The target is a bacterial carrier domain-containing protein, or possibly one domain of it: MIKDIVFEAVKSVNKELKNKDLEVVSEETILFERLDSMAILDLILEIEGSIQVEYGRYIQVADDTMMDAIKTPFKTVGTLVEFIEGKV

The starting binder is a nanobody (VHH), numbered sequentially along its chain: QVKLQQSGGGLVQPGGSLRLSCAASESLSDDNPVGWYRQAPGNQRELVATILRGDHKLYADSVKGRFTISRDNAKNTVYLQMNNLEPGDTAVYYCNLRQEFGPLNGDKYWGQGTQVTVSS

In silico complex, binder last:
């Protein structure tokens, strides 16, 4: 499930960040405002790797707008899940 | 362990150019993400440019059209061509390699850092 992959990736990235607002993950969890550019890229690469393992193919999650505060698909966990599901 | 040796950088006037190089001690794969980050005094380290799998290149908005990332796998080297430099580009630049493509916590390697100073 894409949602489960994203939840686990957020938890994994948060092991280094130790951000308490990311400890309990739901679709409403805010991502973009809580992550710097390094963490956002870490998260995306983690997700791409997990998708390749689970689905056996590469799906590009990285997007040209990912660092744009207005256009980013990564405002919340839920919007990121929807964005990825549109690519599967 | 992969070692990343950086070169290039230095002092340049606004409008000038520099080319940064980052040589890896082991062979690079097209599947391994490589990138450049920078850190100005008092700021967090931020992404400047990266090459992802499939040669997909991403740039920070502040450098688009001025900076070009590339790699030469025969030389195990990643480059950052920096044109039309501005004082706001002043920072220590770090190259980064992520050797493991697979899920979760793949190895990340960092170069030693290269100072770039754009004098007003």
């Amino acid at each position: 499930m894409i949602k489960d992959i994203v939840f686990e990736a957020v938890k994994s990235v948060n092991k280094e960040l130790k951000n308490k607002d990311l400890e309990v993950v739901s679709e409403e969890t805010i991502l973009f405002e809580r992550l710097d550019s390094m963490a956002i890229l870490d998260l995306i690469l983690e997700i791409e790797g997990s998708i390749q393992v689970e689905y056996g193919r590469y799906i590009q999650v990285a997007d040209d707008t990912m660092m744009d505060a207005i256009k980013t698909p990564f405002k919340t966990v839920g919007t990121l899940v929807e964005f990825i599901e549109g690519k599967v | 362990q992969v070692k990343l040796q950086q070169s290039g950088g230095g002092l340049v006037q606004p409008g000038g150019s520099l080319r940064l190089s980052c040589a890896a001690s082991e062979s690079l794969s097209d599947d391994n993400p490589v990138g450049w980050y920078r850190q100005a005094p008092g700021n967090q380290r931020e992404l400047v440019a990266t090459i992802l799998r499939g040669d997909h290149k991403l740039y920070a908005d502040s450098v688009k059209g001025r900076f070009t990332i590339s790699r030469d796998n025969a030389k195990n080297t990643v480059y950052l061509q920096m044109n039309n430099l501005e004082p706001g580009d002043t920072a220590v630049y770090y190259c980064n390699l992520r050797q493991e493509f697979g899920p979760l916590n793949g190895d990340k390697y960092w170069g030693q850092g290269t100072q770039v100073t754009v004098s007003s």

Every structure and binding outcome here is predicted by computation rather than measured.

## Round 1: L52G

L52G removes a CDR2 side chain that rests against L41, on a target helix. For predicted binding, the mutation is severely detrimental compared with the parent sequence (the best design so far, here the starting one). The variant cannot be placed reliably on the target. Glycine probably costs it both a hydrophobic contact and some stiffness in the loop.

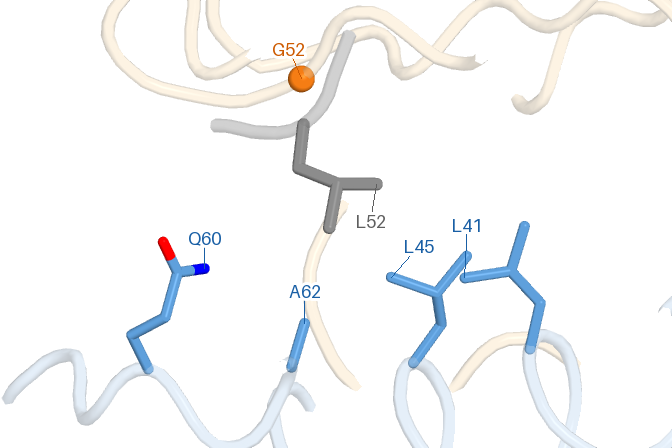
L52G laid onto the parent's pose near target L41, L45, Q60 and A62, with the old side chain gray, the new residue orange and the target's residues blue. Here and below, any dashes link polar atoms that lie close in one sampled model; the text goes by what most predictions agree on, which may be fewer bonds.

## Round 2: L104N

In CDR3, L104 lies against the target's E46, and L104N makes it polar. The variant's predicted affinity comes out about even with the parent's. N104 makes no lasting contact with the target, which suggests that the leucine contributes little.

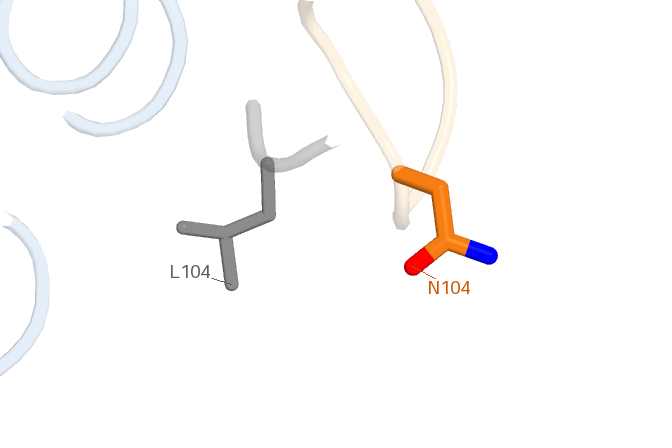
L104N, with the old binder laid onto the new pose and no target residue close enough to draw.

## Round 3: L104Y

L104Y puts an aromatic ring in place of the same leucine beside target E46. Modelled binding is roughly equal to the parent's. Y104 finds no stable partner, and the binder's F101 loses touch with target Y58, apparently at little cost.

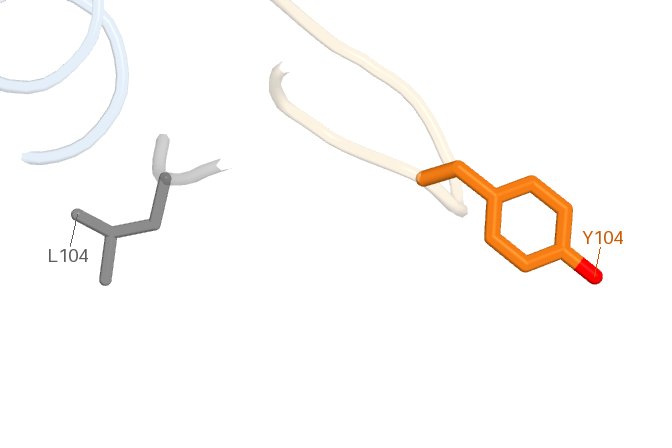
L104Y, with the old binder laid onto the new pose and no target residue near enough to show.

## Round 4: R98E

R98, in CDR3, forms a salt bridge with the target's D42 and leans against L45 on the same helix. R98E reverses its charge. As far as predicted binding goes, this is highly detrimental, and no trustworthy bound arrangement emerges. Glutamate cannot keep the salt bridge and would probably repel D42.

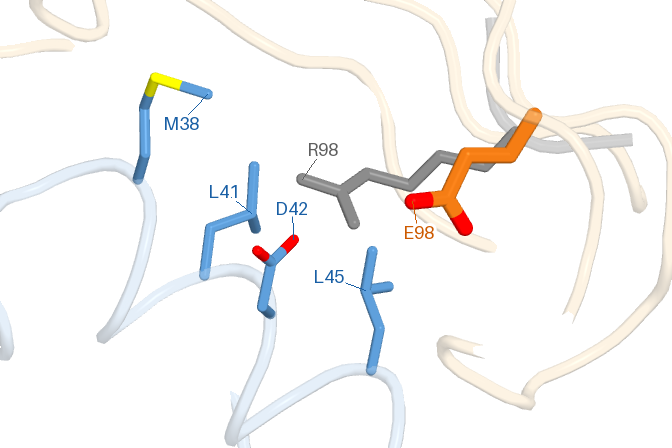
R98E beside target M38, L41, D42 and L45.

## Round 5: R98F

R98F replaces the arginine that touches target D42 and L45 with a large hydrophobic side chain. Computed affinity falls far behind the parent's, and the binder's placement is again uncertain. Phenylalanine carries no charge, so repulsion alone cannot account for both results at this position. Losing the arginine's own interactions is the likelier common cause.

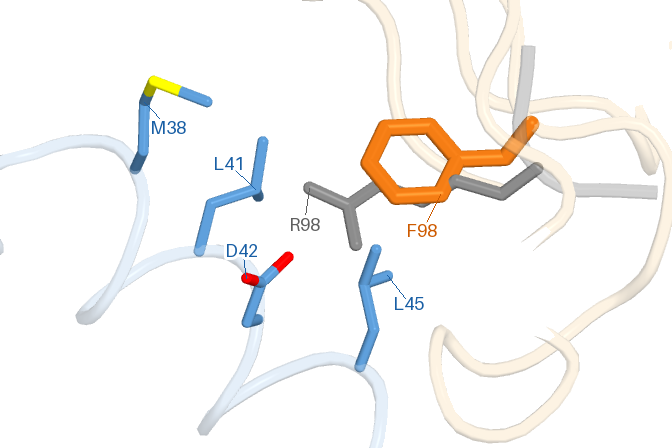
R98F among target M38, L41, D42 and L45.

## Round 6: R53K

R53, in CDR2, hydrogen-bonds to the target's Q52 and lies against its Y58. With R53K, which keeps the positive charge, binding is predicted to stay about the same. K53 still touches Y58, loses the Q52 bond and gains a backbone hydrogen bond with target Q60. Elsewhere, binder F101 leaves target Y58 and binder L104 leaves target E46. The losses may be minor or offset by the new bond.

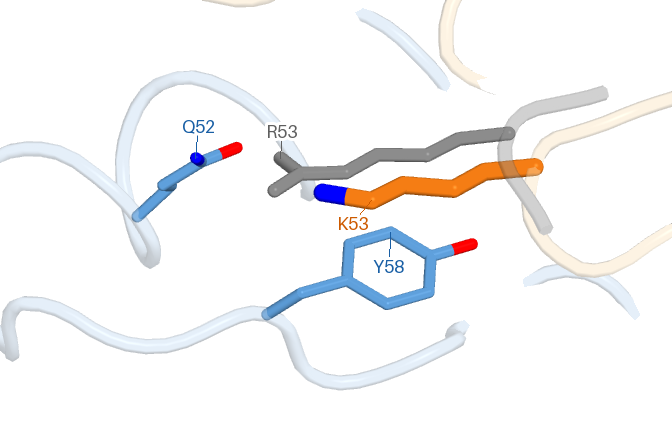
R53K next to target Q52 and Y58.

## Round 7: L104I

L104I swaps the leucine next to target E46 for its differently branched isomer. The predicted effect on binding is neutral. I104 touches the target's S12 instead, seemingly trading one peripheral contact for another.

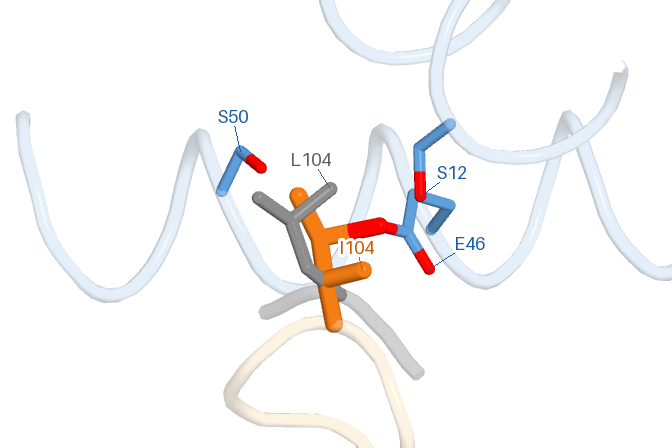
L104I near target S12, E46 and S50.

## Round 8: R98S

R98S puts a small polar residue where arginine reaches target D42 and L45. Modelled affinity ends up far below the parent's, with no dependable binding geometry. Acidic, aromatic and small replacements have now fared alike. The position probably needs what arginine combines: a positive tip for D42 and a long aliphatic stem for L45.

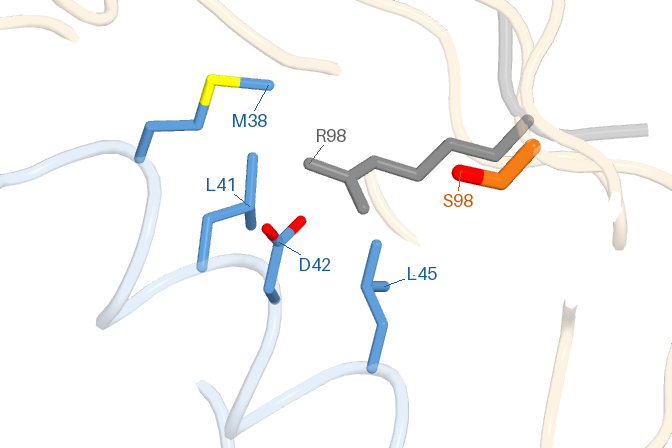
R98S with target M38, L41, D42 and L45.

## Round 9: H56L

H56, in CDR2, touches Q60 in a loop of the target. With H56L, predicted binding comes out stronger than for the parent, and the variant becomes the new parent sequence. L56 settles against target A62, D63 and D64, while binder R53 loses its hydrogen bond to target Q52.

A leucine beside two aspartates may look odd, but even charged residues have nonpolar carbon atoms to lean on. Leucine plausibly fits these and the alanine better than the more polar histidine ring does.

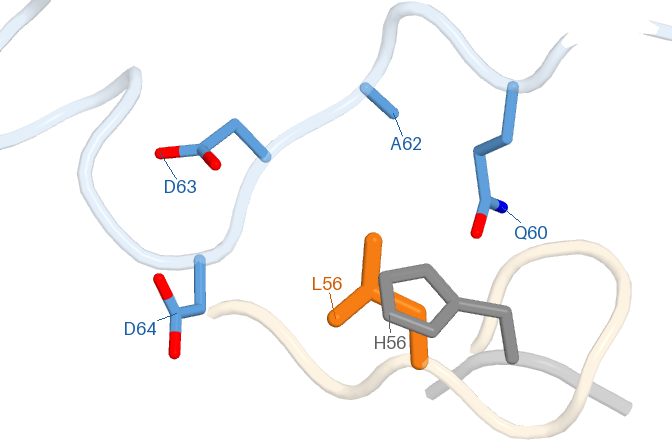
H56L against target Q60, A62, D63 and D64.

## Round 10: L104M

In the new parent, binder L104 only grazes target S12 and E46. L104M, which makes the side chain longer and more flexible, is neutral for predicted binding. M104 brushes the same residues just as lightly, so the interface has little reason to change.

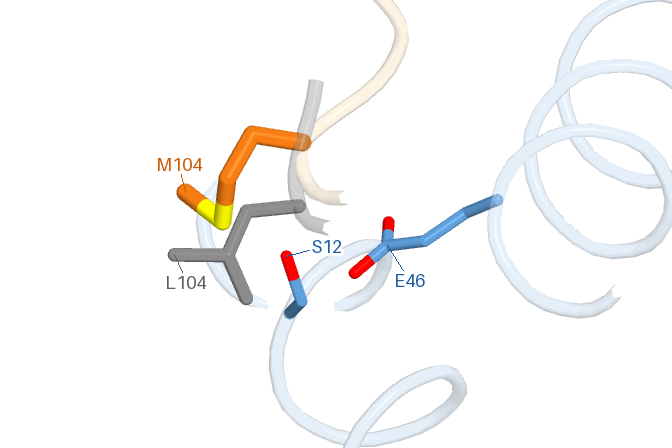
L104M near target S12 and E46.

## Round 11: G54N

G54N adds a polar side chain at a CDR2 position that has no consistent contact with the target. The variant's computed affinity comes out ahead of the parent's, so G54N is carried forward with H56L. N54 hydrogen-bonds to target Q60. Both side chains end in amides, which can donate and accept hydrogen bonds, and this pairing may explain the gain. Replacing glycine could also steady the loop.

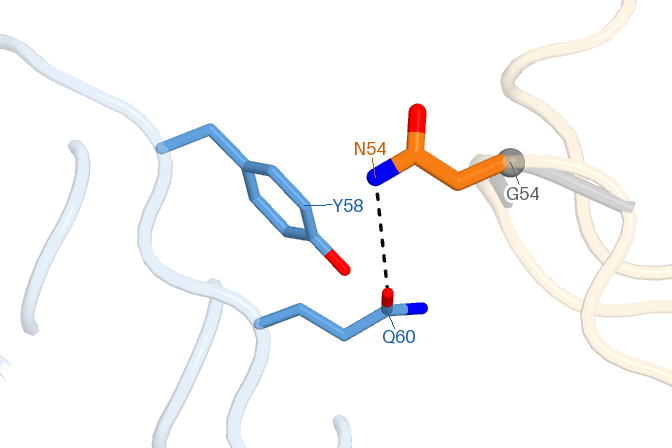
G54N beside target Y58 and Q60.

## Round 12: L58V

The binder's L58, in CDR2, contacts D64 and M66 in the target's loop. With the shorter side chain of L58V, binding is predicted to be stronger than for the parent, which now becomes H56L/G54N/L58V.

V58 keeps the M66 contact but gives up D64. Binder L47 now reaches target M67, and binder L56 reaches target Q60. Other shifts look less helpful: binder D61 approaches the like-charged target D68, the bond from binder N54 to Q60 disappears, and binder F101 leaves target G49. The smaller valine may let the surfaces settle together differently, though no single contact explains the improvement.

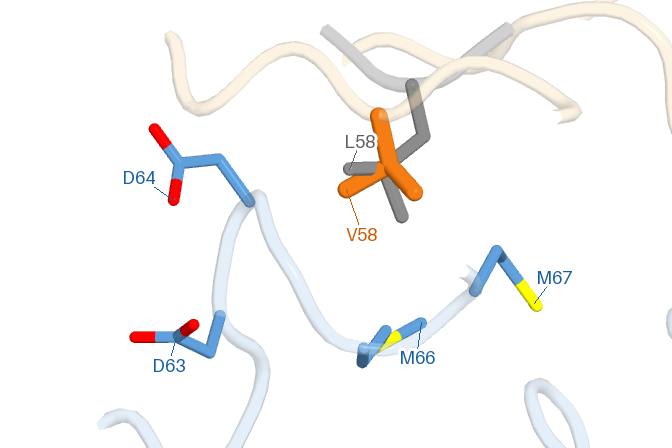
L58V near target D63, D64, M66 and M67.

## Round 13: D31N

D31N removes a negative charge from a CDR1 residue with no regular partner on the target. In terms of modelled binding, it is neutral. N31 makes no lasting contact either, so this charge is probably too remote to matter. Binder L104 slips away from target V13 without evident cost.

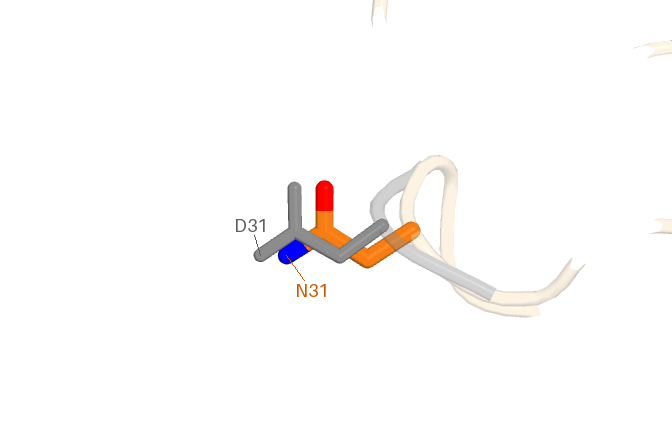
D31N, with no target residue close enough to draw.

## Round 14: L104R

In the current parent, binder L104 rests against target S12, V13 and E46. L104R introduces a positive charge that could in principle pair with the glutamate. Predicted affinity is about level with the parent's. R104 forms no stable contact, with E46 or anything else. A nearby opposite charge does not guarantee a salt bridge, and this position seems largely indifferent to side-chain chemistry.

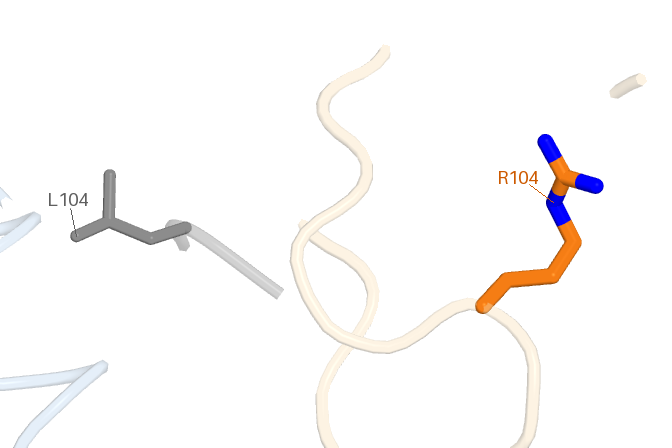
L104R, with the old binder laid onto the new pose and no target residue within drawing range.

## Round 15: D107E

D107, in CDR3, does not consistently touch the target. With D107E, which lengthens the side chain and keeps its charge, computed binding roughly matches the parent's. E107 also stays out of contact, which probably explains why little changes.

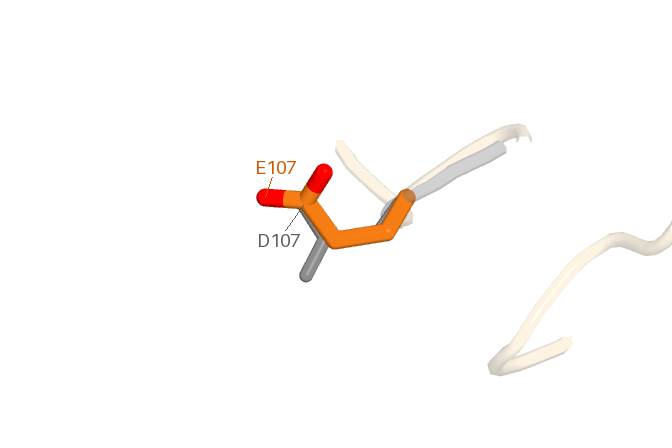
D107E, with no target residue near enough to show.

## Round 16: L28I

L28I rearranges the branching of a CDR1 side chain that has no persistent target contact. For predicted binding, the mutation is neutral, and the parent sequence stands. I28 gains no partner. Elsewhere, binder V58 picks up target M67 and binder L104 loses target V13, shifts that appear to have no net effect.

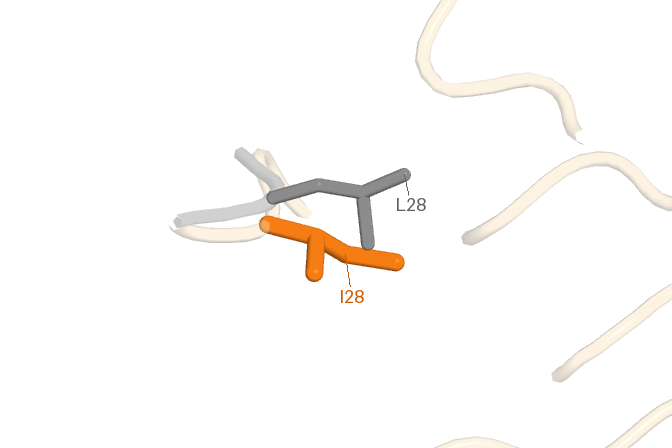
L28I, with no target residue close enough to be drawn.

## The final design and what the predictions favor

The best design overall is G54N/H56L/L58V, with all its mutations in CDR2. It is predicted to bind far better than the starting nanobody, and its interface is modelled with confidence.

Final sequence: QVKLQQSGGGLVQPGGSLRLSCAASESLSDDNPVGWYRQAPGNQRELVATILRNDLKVYADSVKGRFTISRDNAKNTVYLQMNNLEPGDTAVYYCNLRQEFGPLNGDKYWGQGTQVTVSS

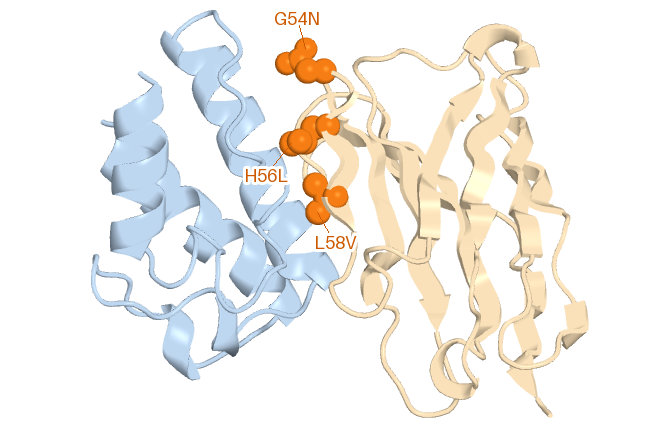
The whole final complex, with the target pale blue, the binder pale orange and the side chains that differ from the start as orange spheres.

On the target's helical surface, the predictions favor hydrophobic cover for L41 and L45 and positive charge at D42. Binder L52 supplies a nonpolar side chain for L41, and R98 touches both leucines while pairing with D42. Binder K108 also pairs with D42, P33 and P103 meet target L45, and framework residues Y37, R45 and W110 surround target M38, though none of these was varied.

Along the target's loop from Q60 to M67, the predictions favor leucine at binder position 56 and the compact valine at 58. Asparagine is preferred to glycine at 54, although its hydrogen bond does not survive into the final model. Binder position 53, against target Y58, accepts either arginine or lysine. Position 104 tolerates varied chemistry without gain, and conservative changes at 28, 31 and 107 make little difference.

The changes to avoid are stripping the side chain from binder L52 and giving up the long, positively charged side chain of binder R98.